Fitting a minibinder to the surface of GrdX

The site on the bacterial protein GrdX poses a problem of mixed chemistry. Hydrophobic side chains on a helix lie next to an aspartate, while a neighbouring loop presents serines, glutamines, a leucine and a lysine. A binder has to cover the nonpolar surface while leaving the polar groups a partner or access to water.

Target sequence: MFELKKAILVTNNDRVYDKYKGRLSCVYTESYEDTLIKVRDYVYDRHKLLTHPQASSLKPNQTPYRSVLVYPTYEDNTKDILLIEKCMEVFNSWQNIARTPSNYKENVIEDFKTIDLSVIDNIMDRIV

Starting minibinder, 63 residues: GLILVKEAELDNGDLTVRIYRFTEDGKTFYEIVIHRRGAPEDYRFVFAEEDDDYDPENLFYLN

Modelled complex:
Amino acid sequence: MFELKKAILVTNNDRVYDKYKGRLSCVYTESYEDTLIKVRDYVYDRHKLLTHPQASSLKPNQTPYRSVLVYPTYEDNTKDILLIEKCMEVFNSWQNIARTPSNYKENVIEDFKTIDLSVIDNIMDRIV
Amino acid sequence: GLILVKEAELDNGDLTVRIYRFTEDGKTFYEIVIHRRGAPEDYRFVFAEEDDDYDPENLFYLN
Repeated sequence: MFELKKAILVTNNDRVYDKYKGRLSCVYTESYEDTLIKVRDYVYDRHKLLTHPQASSLKPNQTPYRSVLVYPTYEDNTKDILLIEKCMEVFNSWQNIARTPSNYKENVIEDFKTIDLSVIDNIMDRIV
Repeated sequence: GLILVKEAELDNGDLTVRIYRFTEDGKTFYEIVIHRRGAPEDYRFVFAEEDDDYDPENLFYLN
């Protein structure tokens, strides 16, 4: 049985963090890369991915924001280990041109945050 | 030509994300267009499919 209080939302997007921190455990990170690293730590510590770490439409060379939802599991999660390691590899391949918030004007940054939030909003609507 | 493969309207219709696919010289490319209502220009990205494991069905991982 799914229990929302056991889920963890890892994000570097303050709009996602602020919206959901009262509903489930949220971990705020300082960058796209830190989000992926924290997610990998959870996956290695018996969590499964509820969302694809690259799922939100935009690549590291486009958006500076990423949000990922994980959930504890005692089932074999080898597929999720492989997936997060692949996503890290993809991120590293773009690292020379990865985007940060400083690459964009503030109004564009807010649009990227809105896009990332919409992905999480849609997932949350489906799991509640 | 450009084929629309995904579209999302956000922020009460003020923000639109469109993803197009096209072929050039036998290679598949994607163009992502971010449009804010009233903005003078769109924000655009173009990339080749073979650059990574890009899957347009993972866009807005909504299902």

All structures and outcomes here are computed rather than measured, with each effect judged by comparing predicted interfaces.

The starting binder lays its strands across target helix residues D111 to S118, and its loop residues reach target A55, S57, K59 and K86. Each candidate is built on and compared with the reference, the best design so far. Substitutions always refer to the binder.

Y61V is flagged as probably neutral for predicted affinity. In the binder's loop, Y61 only grazes target V119 and I123, whereas the smaller valine rests against target S57. Binder D52 also gains a contact with target K59. The ring appears to contribute little in this pose, and the starting design remains the reference.

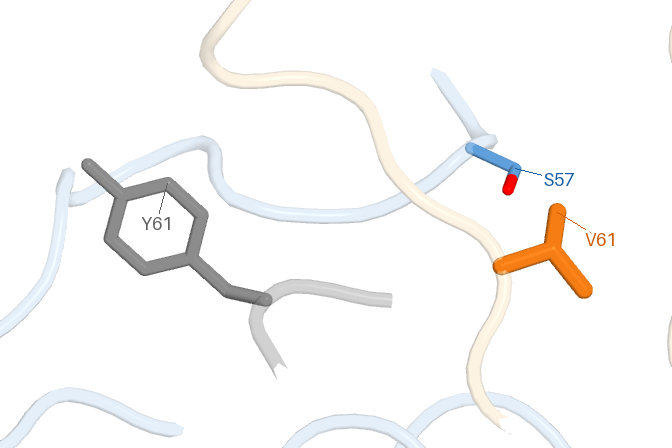
Y61V beside target S57, with the old binder laid onto the new pose, the old side chain in gray, the new one in orange and target residues in blue. Here and below, any dashes link polar atoms that lie close in one sampled model; the text goes by what most predictions agree on, which may be fewer bonds.

According to the prediction, the L10M variant binds much as the reference does. On the binder's first strand, leucine and methionine both lie against target T114, I115 and S118. One hydrophobic side chain seems to stand in for another of similar size, and the substitution is not kept.

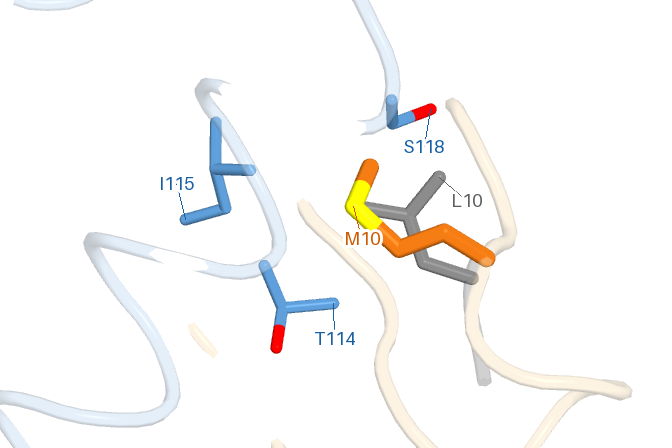
L10M with target T114, I115 and S118.

If we introduce Y43E, we see looser predicted binding. Binder Y43, on the fourth strand, sits against the aromatic rings of target Y104 and F112, and with glutamate the binder cannot be placed reliably. A small charged group is probably a poor replacement for a ring in this environment, so tyrosine stays.

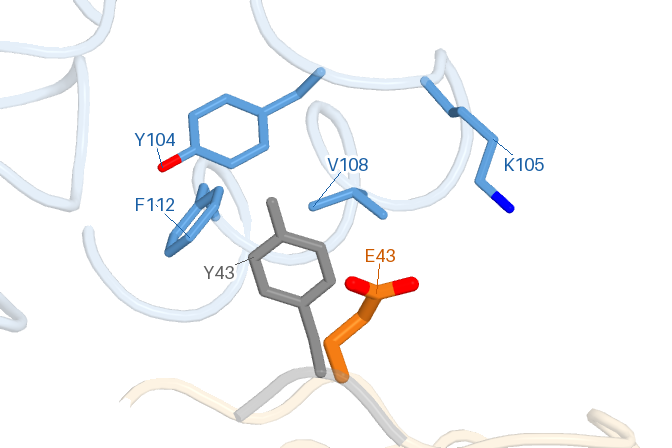
Y43E with target Y104, K105, V108 and F112.

Given L10R/V17I/Y54D, the model expects diminished binding. Binder strand residues L10 and V17 both meet target I115, and loop residue Y54 leans on target K59. The variant has no dependable pose and is set aside. Putting arginine against a nonpolar patch could be costly, as could losing the tyrosine ring, but their effects cannot be separated.

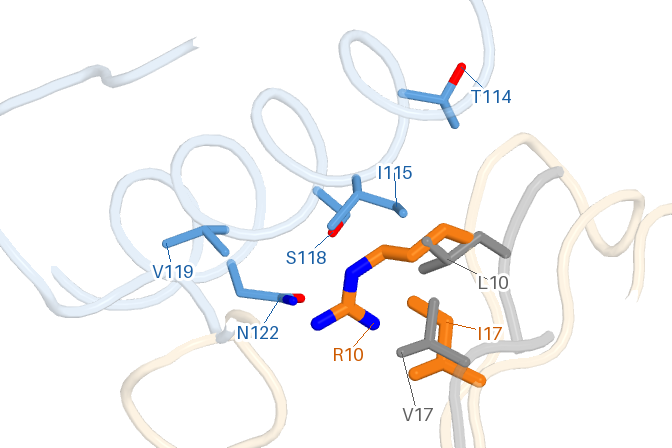
L10R and V17I laid onto the earlier design's pose, with target T114, I115, S118, V119 and N122.

The Y61I variant's predicted binding parallels that of the reference. Isoleucine trades the tyrosine's faint helix contacts for packing on target A55, and the backbone of binder L62 gains a hydrogen bond to target N122. As with valine, the contacts shift without a net benefit, and the reference stands.

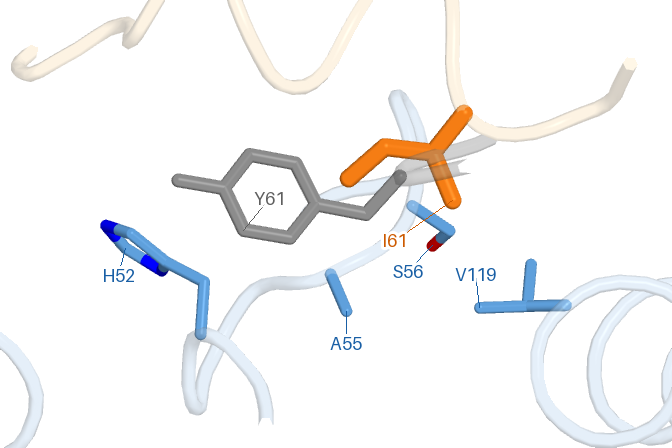
Y61I with target H52, A55, S56 and V119.

The predicted consequence of D52Y is preserved binding. Binder loop residue D52 has no lasting partner on the target, while tyrosine reaches target K59. Meanwhile, binder L59 loses its contact with target S57. The gain and loss may cancel, and the substitution is not adopted.

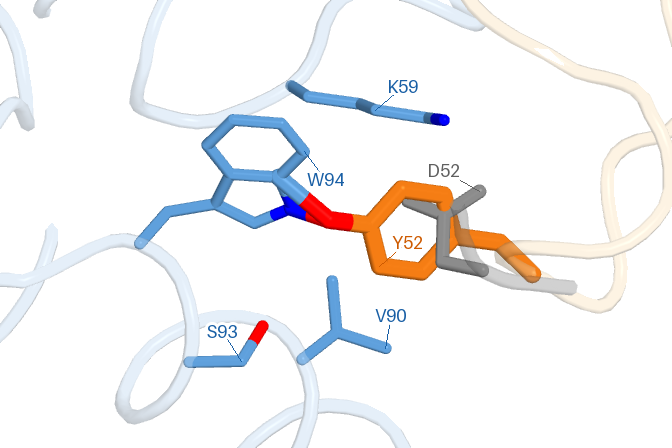
D52Y with target K59, V90, S93 and W94.

Y43F/D53E/F60R is flagged for a predicted loss of affinity. In the reference, binder Y43 meets target Y104 and F112, binder D53 touches target K86, and binder F60 has no stable contact. The candidate removes a hydroxyl, lengthens an acid and adds a positive charge. Its pose is too uncertain to show which change matters, and none is kept.

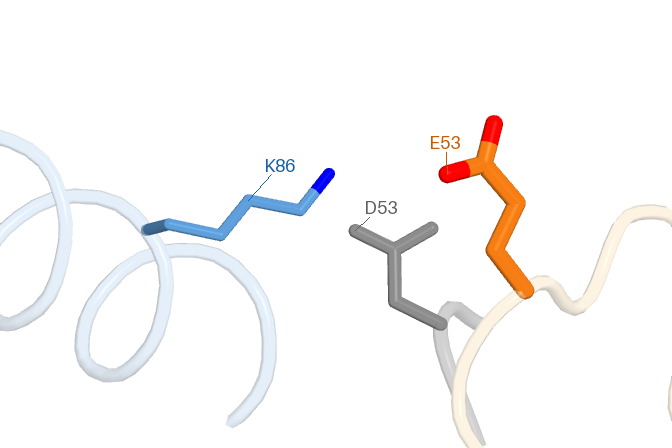
D53E laid onto the earlier design's pose, with target K86.

According to the prediction, D52E/F60L/L62I binds about as well as the reference. Among these loop residues, the longer E52 reaches target K59, L60 brushes target N122 and R126, and I62 keeps only a light touch on target V119. Binder Y61 also settles against target I123. Added contacts do not necessarily improve a design, and the reference is unchanged.

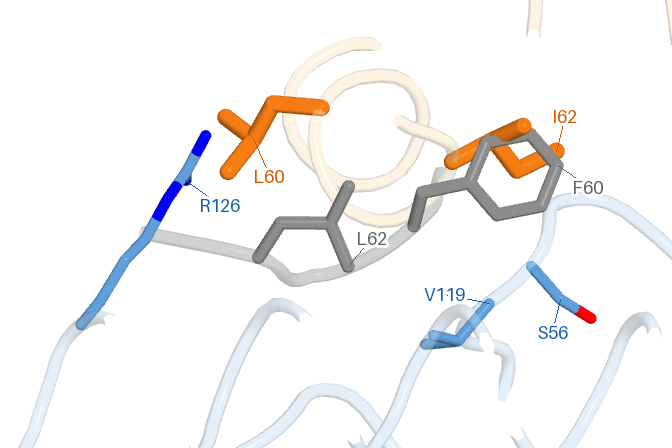
L62I and F60L with target S56, V119 and R126, the old binder laid onto the new pose.

Introducing Y43W/F45Y/D52W loosens the modelled binding. Binder Y43 and F45 lie side by side on the fourth strand and share target F112, with F45 also meeting target Q62. Enlarging both may crowd this aromatic cluster, although the new tryptophan in the loop could also be responsible. No reliable pose emerges, and the candidate is dropped.

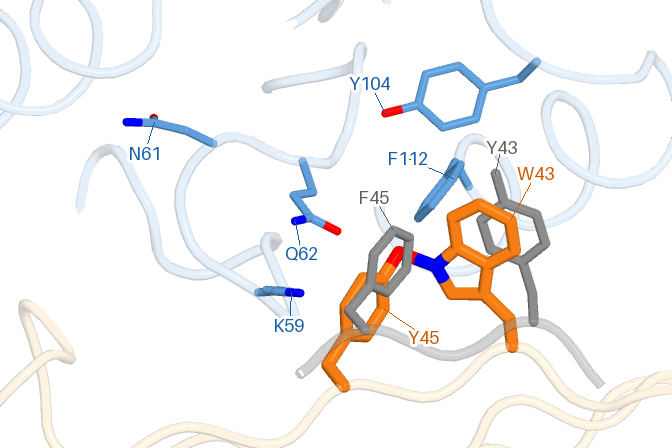
Y43W and F45Y with target K59, N61, Q62, Y104 and F112.

Given L15M, binding is expected to diminish. Binder L15, on the second strand, rests on target D111 and T114, and methionine leaves the binder's placement uncertain. The exchange tolerated at binder position 10 is unfavorable here, perhaps because this spot suits leucine's branched, less flexible shape. Leucine stays.

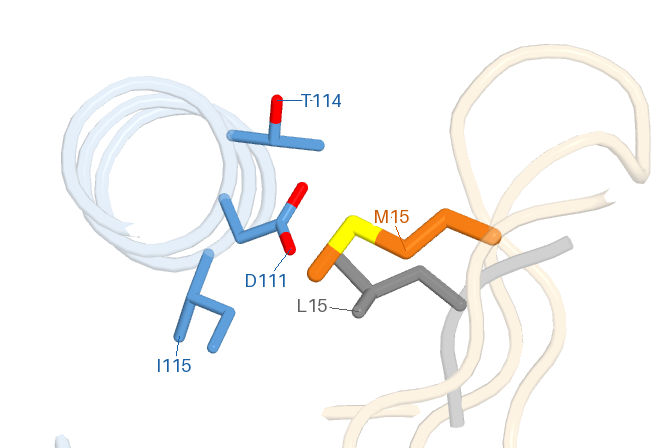
L15M with target D111, T114 and I115.

The I32T variant outperforms the reference in predicted binding. On the binder's third strand, I32 presses against target L58, whereas threonine only skims target S57 and L58. Lighter contact does not itself explain the gain, though a smaller, more polar side chain may suit this serine-rich loop. I32T is carried forward. In this new reference, binder F60 lies on target I115 and V119, and binder D51 forms a salt bridge with target K59.

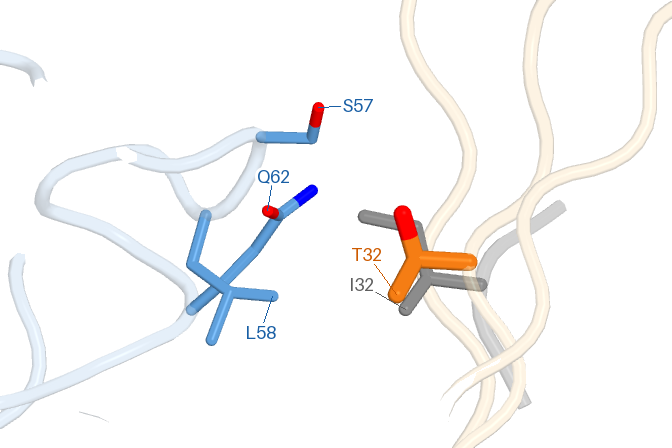
I32T with target S57, L58 and Q62.

The computed consequence of L10V/I34K/F60V is greatly weakened binding. All three original residues touch target I115, and binder I34, on the third strand, also meets target L58 and F112. The valines offer less nonpolar surface, while lysine brings a charge into a hydrophobic cluster. Either could account for the lack of a dependable pose, and the candidate is discarded.

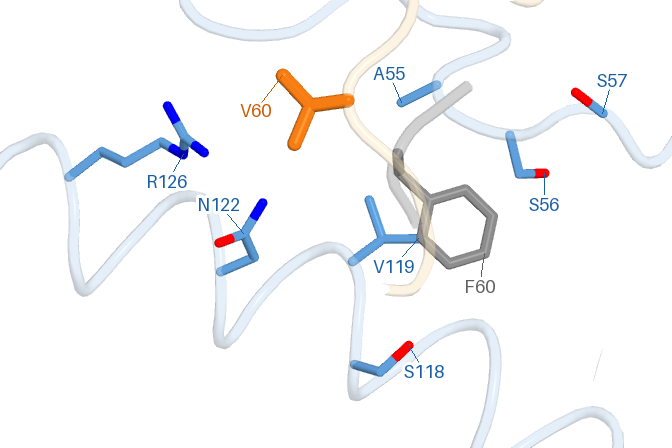
F60V laid onto the earlier design's pose, with target residues including S57, S118, V119 and N122.

R36E/D51E/F60I is flagged for a large predicted loss of affinity. Binder R36, on the third strand, forms a salt bridge with target D111, so glutamate would set like charges together. That is a plausible cause, but the candidate also alters the acid paired with target K59 and the ring lying on target I115 and V119. Its pose is unresolved, and the reference holds.

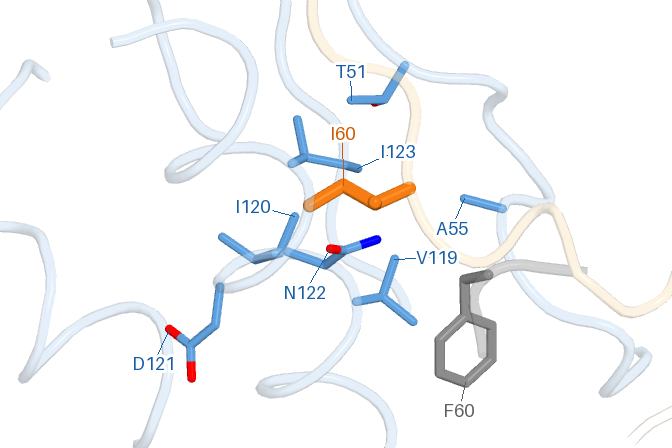
F60I laid onto the earlier design's pose, with target residues including A55, V119, N122 and I123.

According to the prediction, the Y54F variant binds worse than the reference. Binder Y54 has no consistent target contact in this background, while phenylalanine, which lacks the hydroxyl, lies against target S57. These contacts do not explain the loss. The reference keeps its tyrosine.

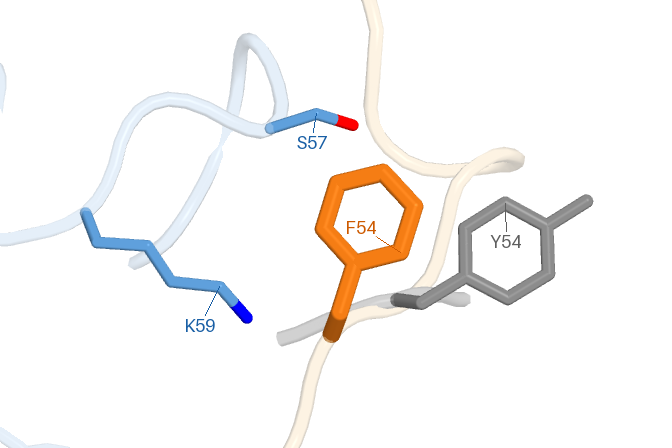
Y54F with target S57 and K59.

If we introduce D11A, we see much looser predicted binding. Binder D11, in the loop after the first strand, only grazes target T114, yet the alanine variant cannot be positioned with confidence. So slight a contact does not account for the effect. The aspartate, which is retained, may instead help shape the binder's own turn.

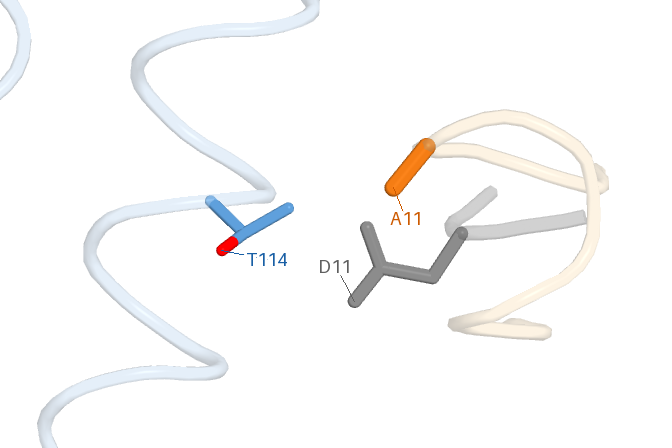
D11A with target T114.

Given L10M/Y54F/F60L, the model expects greatly improved binding. Binder M10 keeps the contacts with target T114, I115 and S118, and binder F54 lightly touches target S56. Where binder F60 lies on target I115 and V119, leucine rests on target L58 instead. Elsewhere, binder Y43 gains hydrogen bonds to target Q62 and Y104, along with packing on target F112. All three substitutions enter the reference.

None can take the credit alone. L10M is neutral in the starting design, Y54F by itself is unfavorable, and F60L appears earlier in a neutral combination without I32T. Together they may let the loop and strands settle differently on the target.

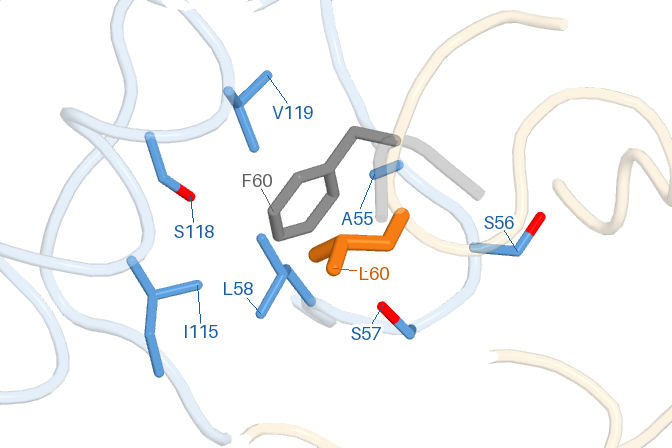
F60L with target residues including S57, L58, I115 and V119.

The L15K/D53W/N58Q variant falls far short of the reference in predicted binding. Binder L15 rests on target D111 and T114. In the loop, binder D53 now hydrogen-bonds to target Q54 and forms a salt bridge with target K59, while binder N58 hydrogen-bonds with target Q54 and S56, largely through backbone groups. Tryptophan removes the charge, glutamine lengthens the amide's reach, and lysine changes a position already sensitive to methionine. Any of these could contribute, no reliable pose is found, and none is kept.

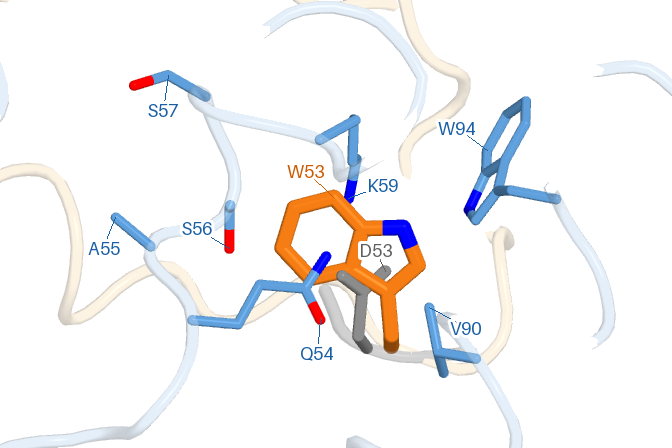
D53W laid onto the earlier design's pose, with target residues including Q54, K59, V90 and W94.

The best design overall carries L10M/I32T/Y54F/F60L. Its interface is modelled with confidence, and it is predicted to bind far better than the starting design.

Final sequence: GLILVKEAEMDNGDLTVRIYRFTEDGKTFYETVIHRRGAPEDYRFVFAEEDDDFDPENLLYLN

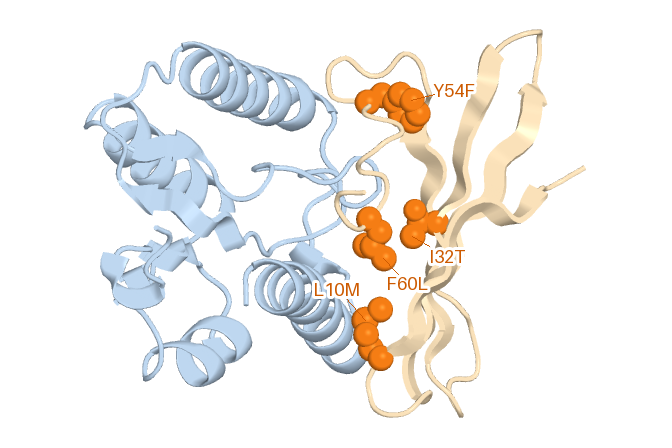
The whole final complex, with the target in pale blue, the binder in pale orange and the side chains that differ from the start as orange spheres.

Against the target helix, the predictions favor a hydrophobic face. Binder M10, V17 and I34 gather around target I115, and position 15 prefers leucine to methionine. Beside them, binder R36 supplies a positive charge for target D111. Binder Y43 and F45 provide aromatic rings for target F112, with Y43 also hydrogen-bonding to target Q62 and Y104. Farther along the helix, binder Y61 covers target S118, V119 and N122.

Against the target loop, the favored design is more polar. It has threonine in place of isoleucine at binder position 32, acids at 51 and 53 for target K59, and hydrogen bonds from binder N58 and the nearby backbone to target Q54, S56 and S57. Binder L60 gives target L58 a nonpolar partner, although its benefit is seen only alongside M10 and F54 in the T32 background.

The predictions disfavor glutamate at binder position 43 and alanine in place of binder D11. Less directly, since the evidence comes from combined substitutions, they argue against putting charges into the hydrophobic face, reversing the charge at position 36, enlarging the aromatic pair or disturbing the loop's polar network.